A phenylalanine on a β-strand, two positions along from a lysine, marks the binding site on a DUF493 domain-containing protein from Myxococcota. The starting design against it was a helical minibinder of 63 residues. All structures were modelled, and computation, not experiment, decided whether a change strengthened, weakened or preserved binding.

Target: MAQSTRRAPERELIESQHEFPGEYLIKAFGPASATFREGAVAAARGAVGDRVSVSERLSSKGNSVCVTLVLQAQTVDEVIATYERLHELSELKLIL

Starting binder: SEEKRKEIRALLEELDESEDIDEANKIVDKIMEVAGKEVVYEAVERIGFVEFMKLILKKELSQ

Predicted starting complex, target first:
Amino acid sequence: MAQSTRRAPERELIESQHEFPGEYLIKAFGPASATFREGAVAAARGAVGDRVSVSERLSSKGNSVCVTLVLQAQTVDEVIATYERLHELSELKLIL
Amino acid sequence: SEEKRKEIRALLEELDESEDIDEANKIVDKIMEVAGKEVVYEAVERIGFVEFMKLILKKELSQ
Repeated sequence: MAQSTRRAPERELIESQHEFPGEYLIKAFGPASATFREGAVAAARGAVGDRVSVSERLSSKGNSVCVTLVLQAQTVDEVIATYERLHELSELKLIL
Repeated sequence: SEEKRKEIRALLEELDESEDIDEANKIVDKIMEVAGKEVVYEAVERIGFVEFMKLILKKELSQ
């Protein structure tokens, strides 16, 4: 598990591009499985609780899913916590 | 080079709109050709690929 302090350059980047409180969109790609989809939603809810809207889109071949998480983030730390939880998913393929 | 940075920014905007992993991977491959695979490999281990590549463009590619 990564510590949030080692991501200080990432915090500066995010704050330079986004205002908080505000919406932050994260797209997580992985297999079209319940395990991955539920894991991605749980990652966001673990960081922001109910302040996330979720949508999913299957790949054109149907074996992968894009889980779109729209966070109503109060701080950049909530975004970073979401990223950290997402990177812990063993089946994660890509975060945009 | 400014032309390289503009190309990468355009690819990142296209990538940011993608919701299909096969399409996204093709765009990542194009970015790898322009920026180099070491930069791309580091980016996939960071926060989000698009957000990290924007950092790289500001600090390493934009002299």

Substituted residues always belong to the binder, and the partners they touch to the target.

## Mutant 1

The first mutant carried Asp20→Ile + Glu45→Ala + Phe49→Trp. Asp20 had packed against Ser59 and hydrogen-bonded to Ser60, Glu45 had grazed His87, and Phe49 had shared a backbone hydrogen bond with Ile95. It underperformed the starting design in silico, and no reliable complex was predicted. Isoleucine cannot make aspartate's side-chain hydrogen bonds, a plausible cost, although the substitutions were not separated.

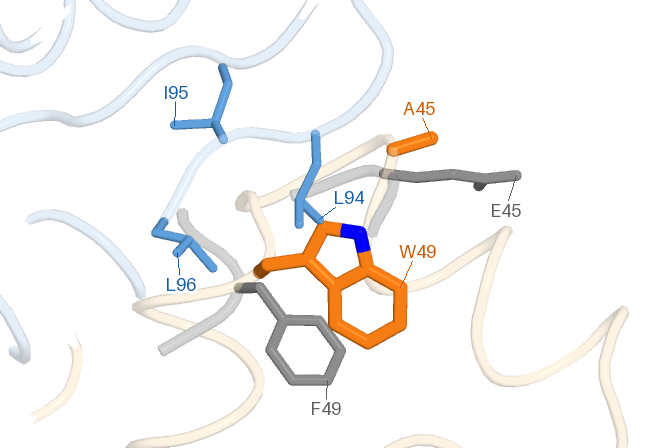
Glu45→Ala and Phe49→Trp, overlaid on the earlier pose near target Leu94, Ile95 and Leu96, with old side chains gray, new ones orange and target residues blue. Only one of the repeated predictions is pictured each time, with dashes for its possible hydrogen bonds; only those that persist from model to model count as bonds in the text.

## Mutant 2

Glu45→Leu + Phe52→Met + Lys58→Asn altered third-helix residues that only brushed His87, Leu13, and Ser16 and Gln17, respectively. The mutant ranked about level with the starting design, which was retained. The new side chains stayed just as peripheral, suggesting that little had been at stake.

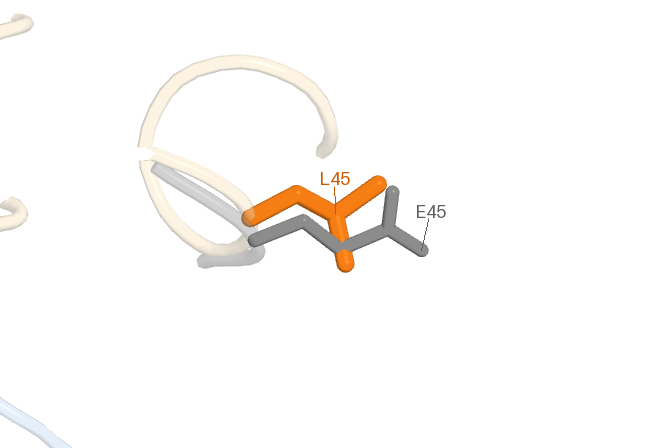
Glu45→Leu, with no target residue close enough to draw.

## Mutant 3

Glu19→Asp shortened a loop residue that had packed on Arg57 and Cys66 and formed a salt bridge with Arg57. The substitution was computed to be unfavorable, leaving no dependable pose. The charge was preserved, so reach may have been limiting in this background.

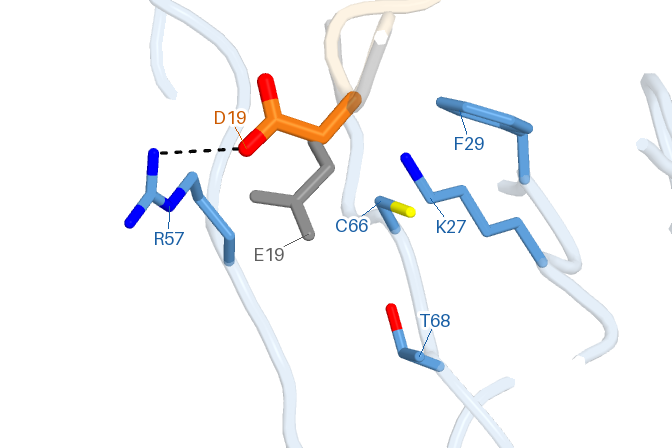
Glu19→Asp beside target Lys27, Phe29, Arg57, Cys66 and Thr68.

## Mutant 4

Asp20→Ser changed only the residue that engaged the target's Ser59–Ser60 loop. This mutant was expected to be a weaker binder and could not be placed with confidence. A short, neutral hydroxyl probably could not replace the carboxylate's hydrogen bonding.

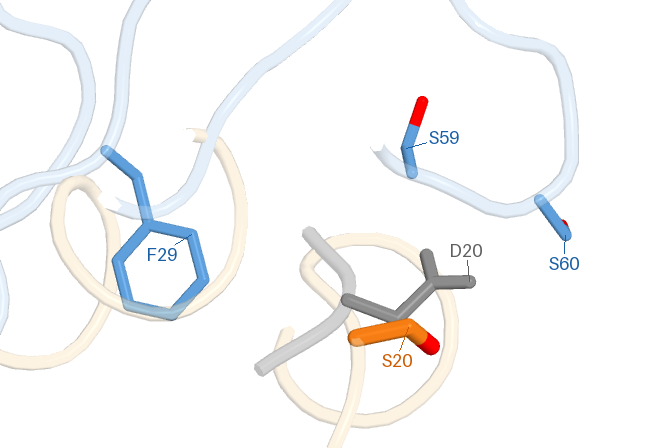
Asp20→Ser, overlaid on the earlier pose near target Phe29, Ser59 and Ser60.

## Mutant 5

Arg46→Leu replaced the salt-bridge partner of target Glu10. The mutant was inferior by the score, and its binding mode was uncertain. Leucine cannot pair with a carboxylate, and the starting pose may have depended on that pairing.

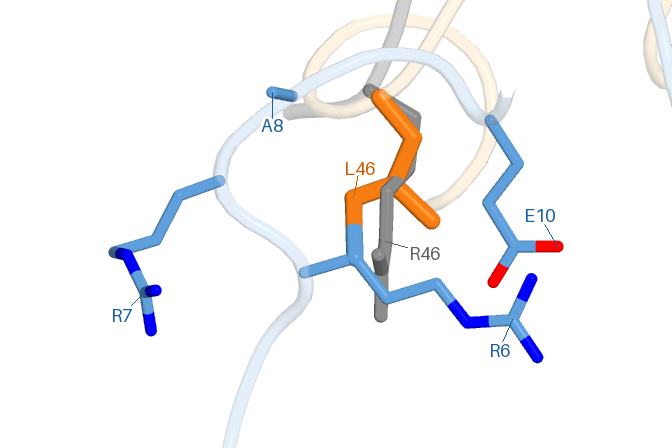
Arg46→Leu near target Arg6, Arg7, Ala8 and Glu10.

## Mutant 6

Glu19→Val put a branched hydrocarbon where glutamate had met Arg57 and Cys66. It ranked worse, again without a trustworthy pose. Valine lacks both charge and reach, which likely suited this basic patch poorly.

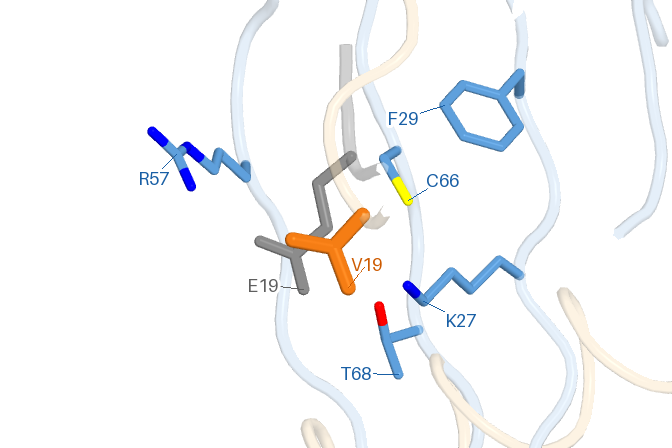
Glu19→Val, overlaid on the earlier pose near target Lys27, Phe29, Arg57, Cys66 and Thr68.

## Mutant 7

Ile56→Arg changed a third-helix residue with no consistent target contact. The mutant outperformed the starting design in silico and became the running best. Arg56 merely brushed Leu13, but the pose shifted: binder Phe49 now packed on His87, Val50 on Leu94 and Glu51 on Pro9, while Ile47 left Tyr83. The benefit probably came from this reseating of the helix.

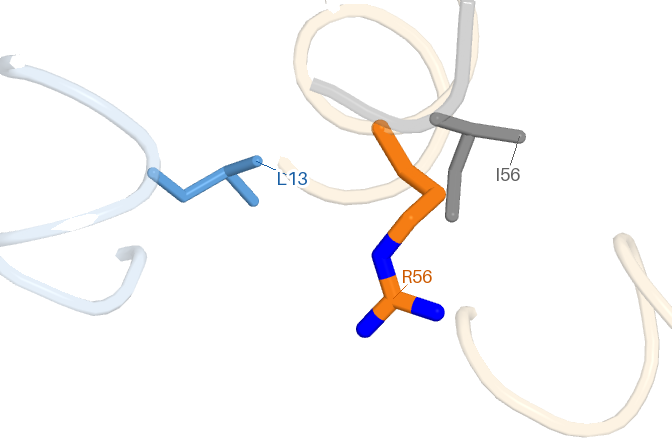
Ile56→Arg near target Leu13, with the old binder overlaid on the new pose.

## Mutant 8

Glu19→Asp + Ala43→Pro + Phe52→Gln came next. Glu19 had engaged Arg57 and Cys66, Ala43 had lacked a steady partner, and Phe52 had rested on Ala8 and Pro9. The combination was far superior by the score, and all three substitutions entered the running best.

Asp19 formed a salt bridge with Lys27 while still packing on Arg57 and Cys66. Gln52 packed against Arg6, Glu10 and Leu13 and hydrogen-bonded to Glu10, including its backbone, as a phenyl ring cannot. Pro43 made no steady contact but may have stiffened the start of its helix. Binder Ile47 gained packing on His87, Leu92 and Lys93. No single substitution could be credited, and the contrast with mutant 3 suggested that the effect of Asp19 depended on its background.

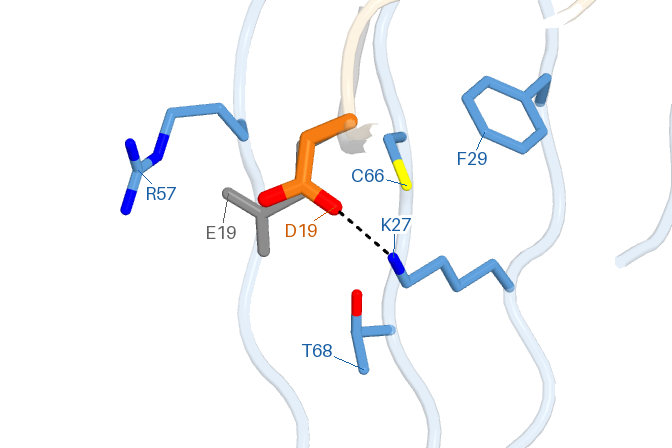
Glu19→Asp beside target Lys27, Phe29, Arg57, Cys66 and Thr68.

## Mutant 9

Glu45→Pro replaced a helix residue that packed on Ala2. The mutant ranked far worse than the running best. Pro45 had no steady partner, binder Ile47 lost Leu94 and Ile95, and binder Glu51 lost its packing on His87. Proline may have distorted the helix that presents these residues.

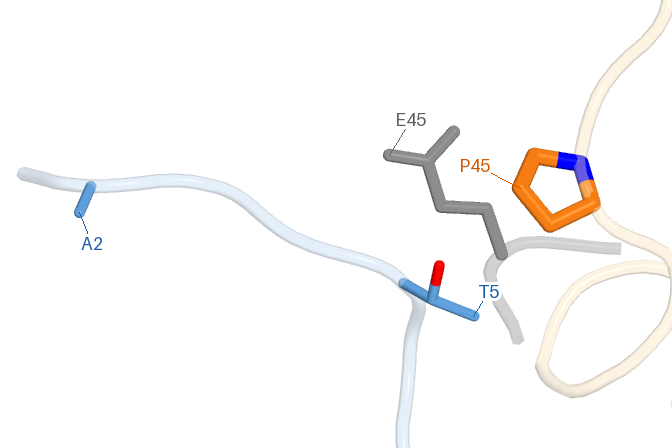
Glu45→Pro near target Ala2 and Thr5.

## Mutant 10

In Glu17→Ala + Asn25→Tyr + Arg46→Met, the first residue had lightly touched Lys27 and the other two Leu94. A much weaker binder was predicted. Ala17 still grazed Lys27, Met46 had no lasting contact, and Tyr25 packed on Leu94, which binder Ile47 lost. The ring may have competed for that surface, though any of the three could have contributed.

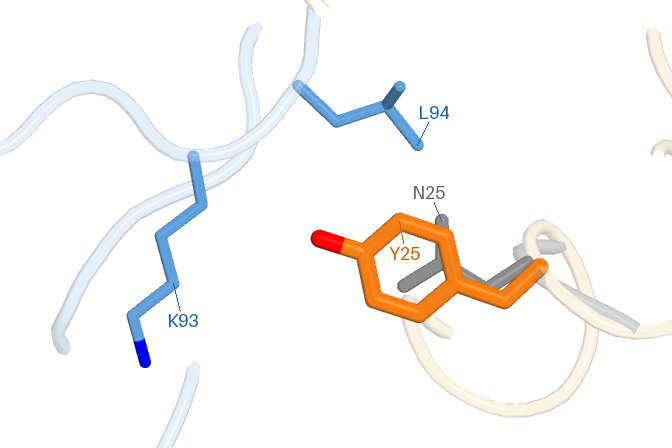
Asn25→Tyr near target Lys93 and Leu94.

## Mutant 11

Glu42→Asp shortened a loop residue that had no regular target partner. It was computed to be strongly unfavorable. Asp42 also stayed clear of the target, yet binder Asp20 lost a hydrogen bond to Ser60, and packing was lost between Glu51 and target His87 and between Gln52 and target Arg6. Local contacts did not explain these distant effects.

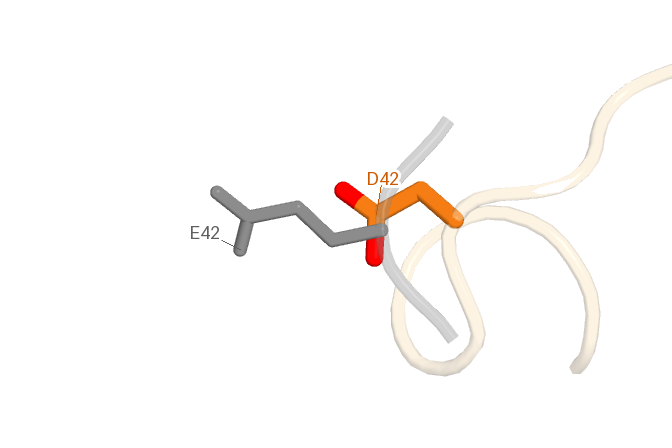
Glu42→Asp, with no target residue close enough to draw.

## Mutant 12

Val44→Leu + Ile47→Leu + Gln52→Met changed a residue that skimmed Thr5, one that packed on His87 and Leu92 through Ile95, and the hydrogen-bond partner of Glu10. The mutant underperformed by a wide margin in silico. The pose shifted, with Leu44 on Arg7, Tyr83, His87 and Ile95, Leu47 on Pro9, Tyr83, Ile95 and Leu96, and Met52 only brushing Leu13. Binder Asp19 lost its Lys27 salt bridge and Asp20 its bonds to Ser60. The new hydrophobic packing apparently did not make up for the lost polar anchors.

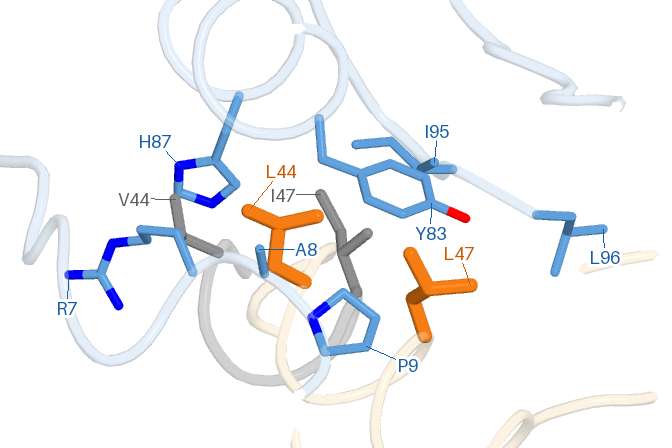
Ile47→Leu and Val44→Leu near target Arg7, Tyr83, His87 and Ile95, with the old binder overlaid on the new pose.

## Mutant 13

Met32→Gln altered a second-helix residue without steady target contact. The result was inferior by the score. Gln32 found no partner either, while binder Ile47 lost Leu94 and Glu51 its packing on His87. An effect on the binder's own packing was possible, but the contacts left the cause open.

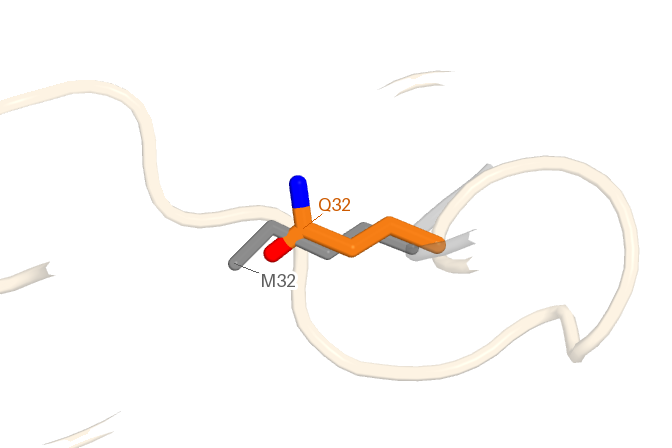
Met32→Gln, with no target residue close enough to draw.

## Mutant 14

Ile21→Val + Val28→Leu + Val50→Ala resized three hydrophobic residues. Ile21 had packed on Phe29 and Lys93, Val28 had grazed Leu96, and Val50 had packed on Leu94. The mutant was expected to be a far weaker binder. Val21 kept its partners and added Leu94, and Leu28 packed on Leu94 and Leu96, but Ala50 made only glancing contacts and binder Ile47 lost Leu94. Moving bulk from the third helix to the second may have spoiled the fit.

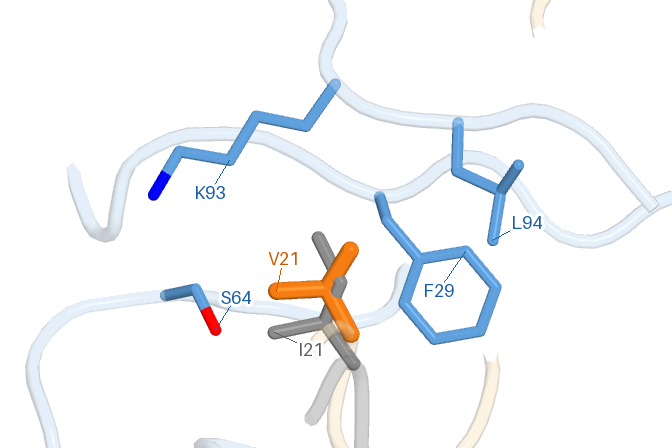
Ile21→Val near target Phe29, Ser64, Lys93 and Leu94.

## Mutant 15

Asn25→Tyr was tested alone, at the position that lightly touched Leu94. It ranked far worse. Tyr25 packed on Leu94 and hydrogen-bonded to the Lys93 backbone, but binder Glu51 lost its packing on His87. Tyrosine was thus enough to cause a decline like that of mutant 10, perhaps because its bulk disturbed the seating of the binder.

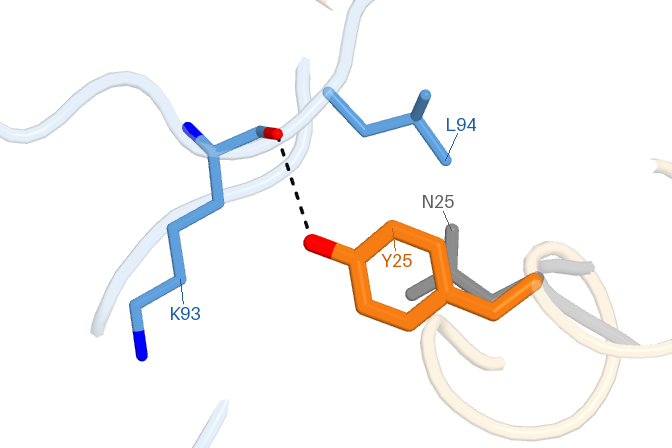
Asn25→Tyr beside target Lys93 and Leu94.

## Mutant 16

Ile47→Ala + Gly48→Glu + Arg56→Phe replaced the residue packed on His87 and Leu92 through Ile95, a glycine that grazed Arg6 and His87, and an arginine that lay against Leu13. The set was computed to be highly unfavorable. In a shifted pose, Ala47 retained only Ile95 and Phe56 had no steady partner. Glu48 formed a salt bridge with Arg6 and bonded to the Glu10 backbone, but sat near that residue's like charge. Binder Ser18 and Asp19 lost their bonds to Lys27. Reduced packing and repulsion probably both contributed.

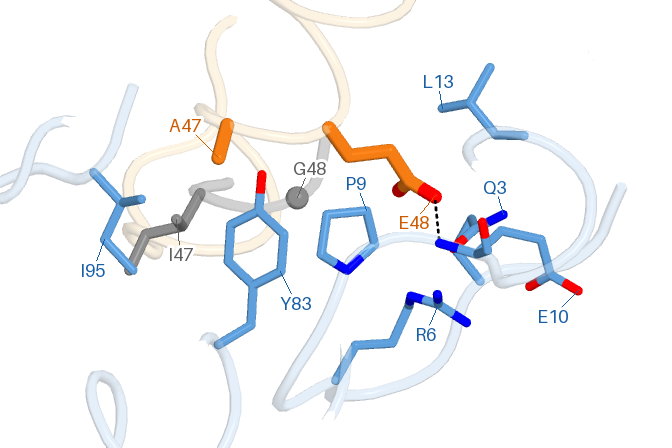
Ile47→Ala and Gly48→Glu near target Arg6, Pro9, Glu10, Tyr83 and Ile95, with the old binder overlaid on the new pose.

## What the predictions favor

The overall best was mutant 8, carrying Glu19→Asp + Ala43→Pro + Phe52→Gln + Ile56→Arg. It ranked far better than the starting design, and its interface was predicted with confidence.

Final binder: SEEKRKEIRALLEELDESDDIDEANKIVDKIMEVAGKEVVYEPVERIGFVEQMKLRLKKELSQ

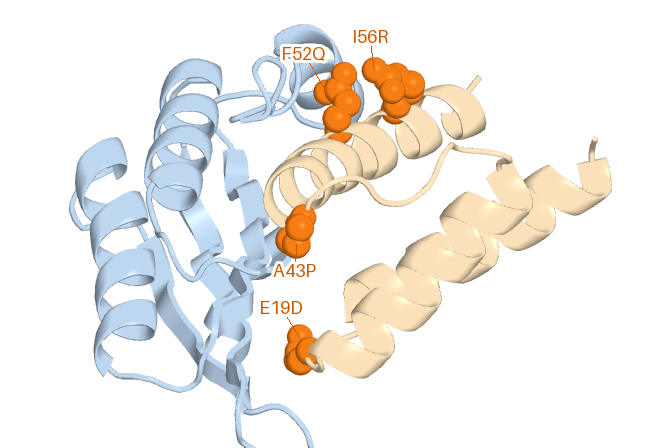
The final complex, with the target pale blue, the binder pale orange and side chains that differ from the start as orange spheres.

The predictions favored an acidic binder loop against the target's basic strands and adjoining loop. In the final model, binder Asp19 paired with Lys27, Asp20 bonded to Ser60 and Asp22 paired with Lys61, while the backbones of Asp16 and Ser18 also held Lys27. Aliphatic side chains covered the hydrophobic surface, with binder Ile21 on Phe29, Leu15 on Leu96, Val50 on Leu94, and Ile47 across His87 and Leu92 through Ile95.

Along the binder's third helix, the favored arrangement had hydrogen-bonding side chains at 51 and 52, facing target His87 and Glu10. Binder Leu55 and Arg56 lay against Leu13, and Lys59 paired with Glu12.

The predictions argued against neutral residues at binder positions 19 and 20, tyrosine at 25, proline at 45 and, in the starting pose, leucine at 46. Combinations that changed Ile47 or shrank Val50 also fared poorly, as did Glu42→Asp and Met32→Gln away from the interface. Added contacts did not compensate when the existing anchors were disturbed.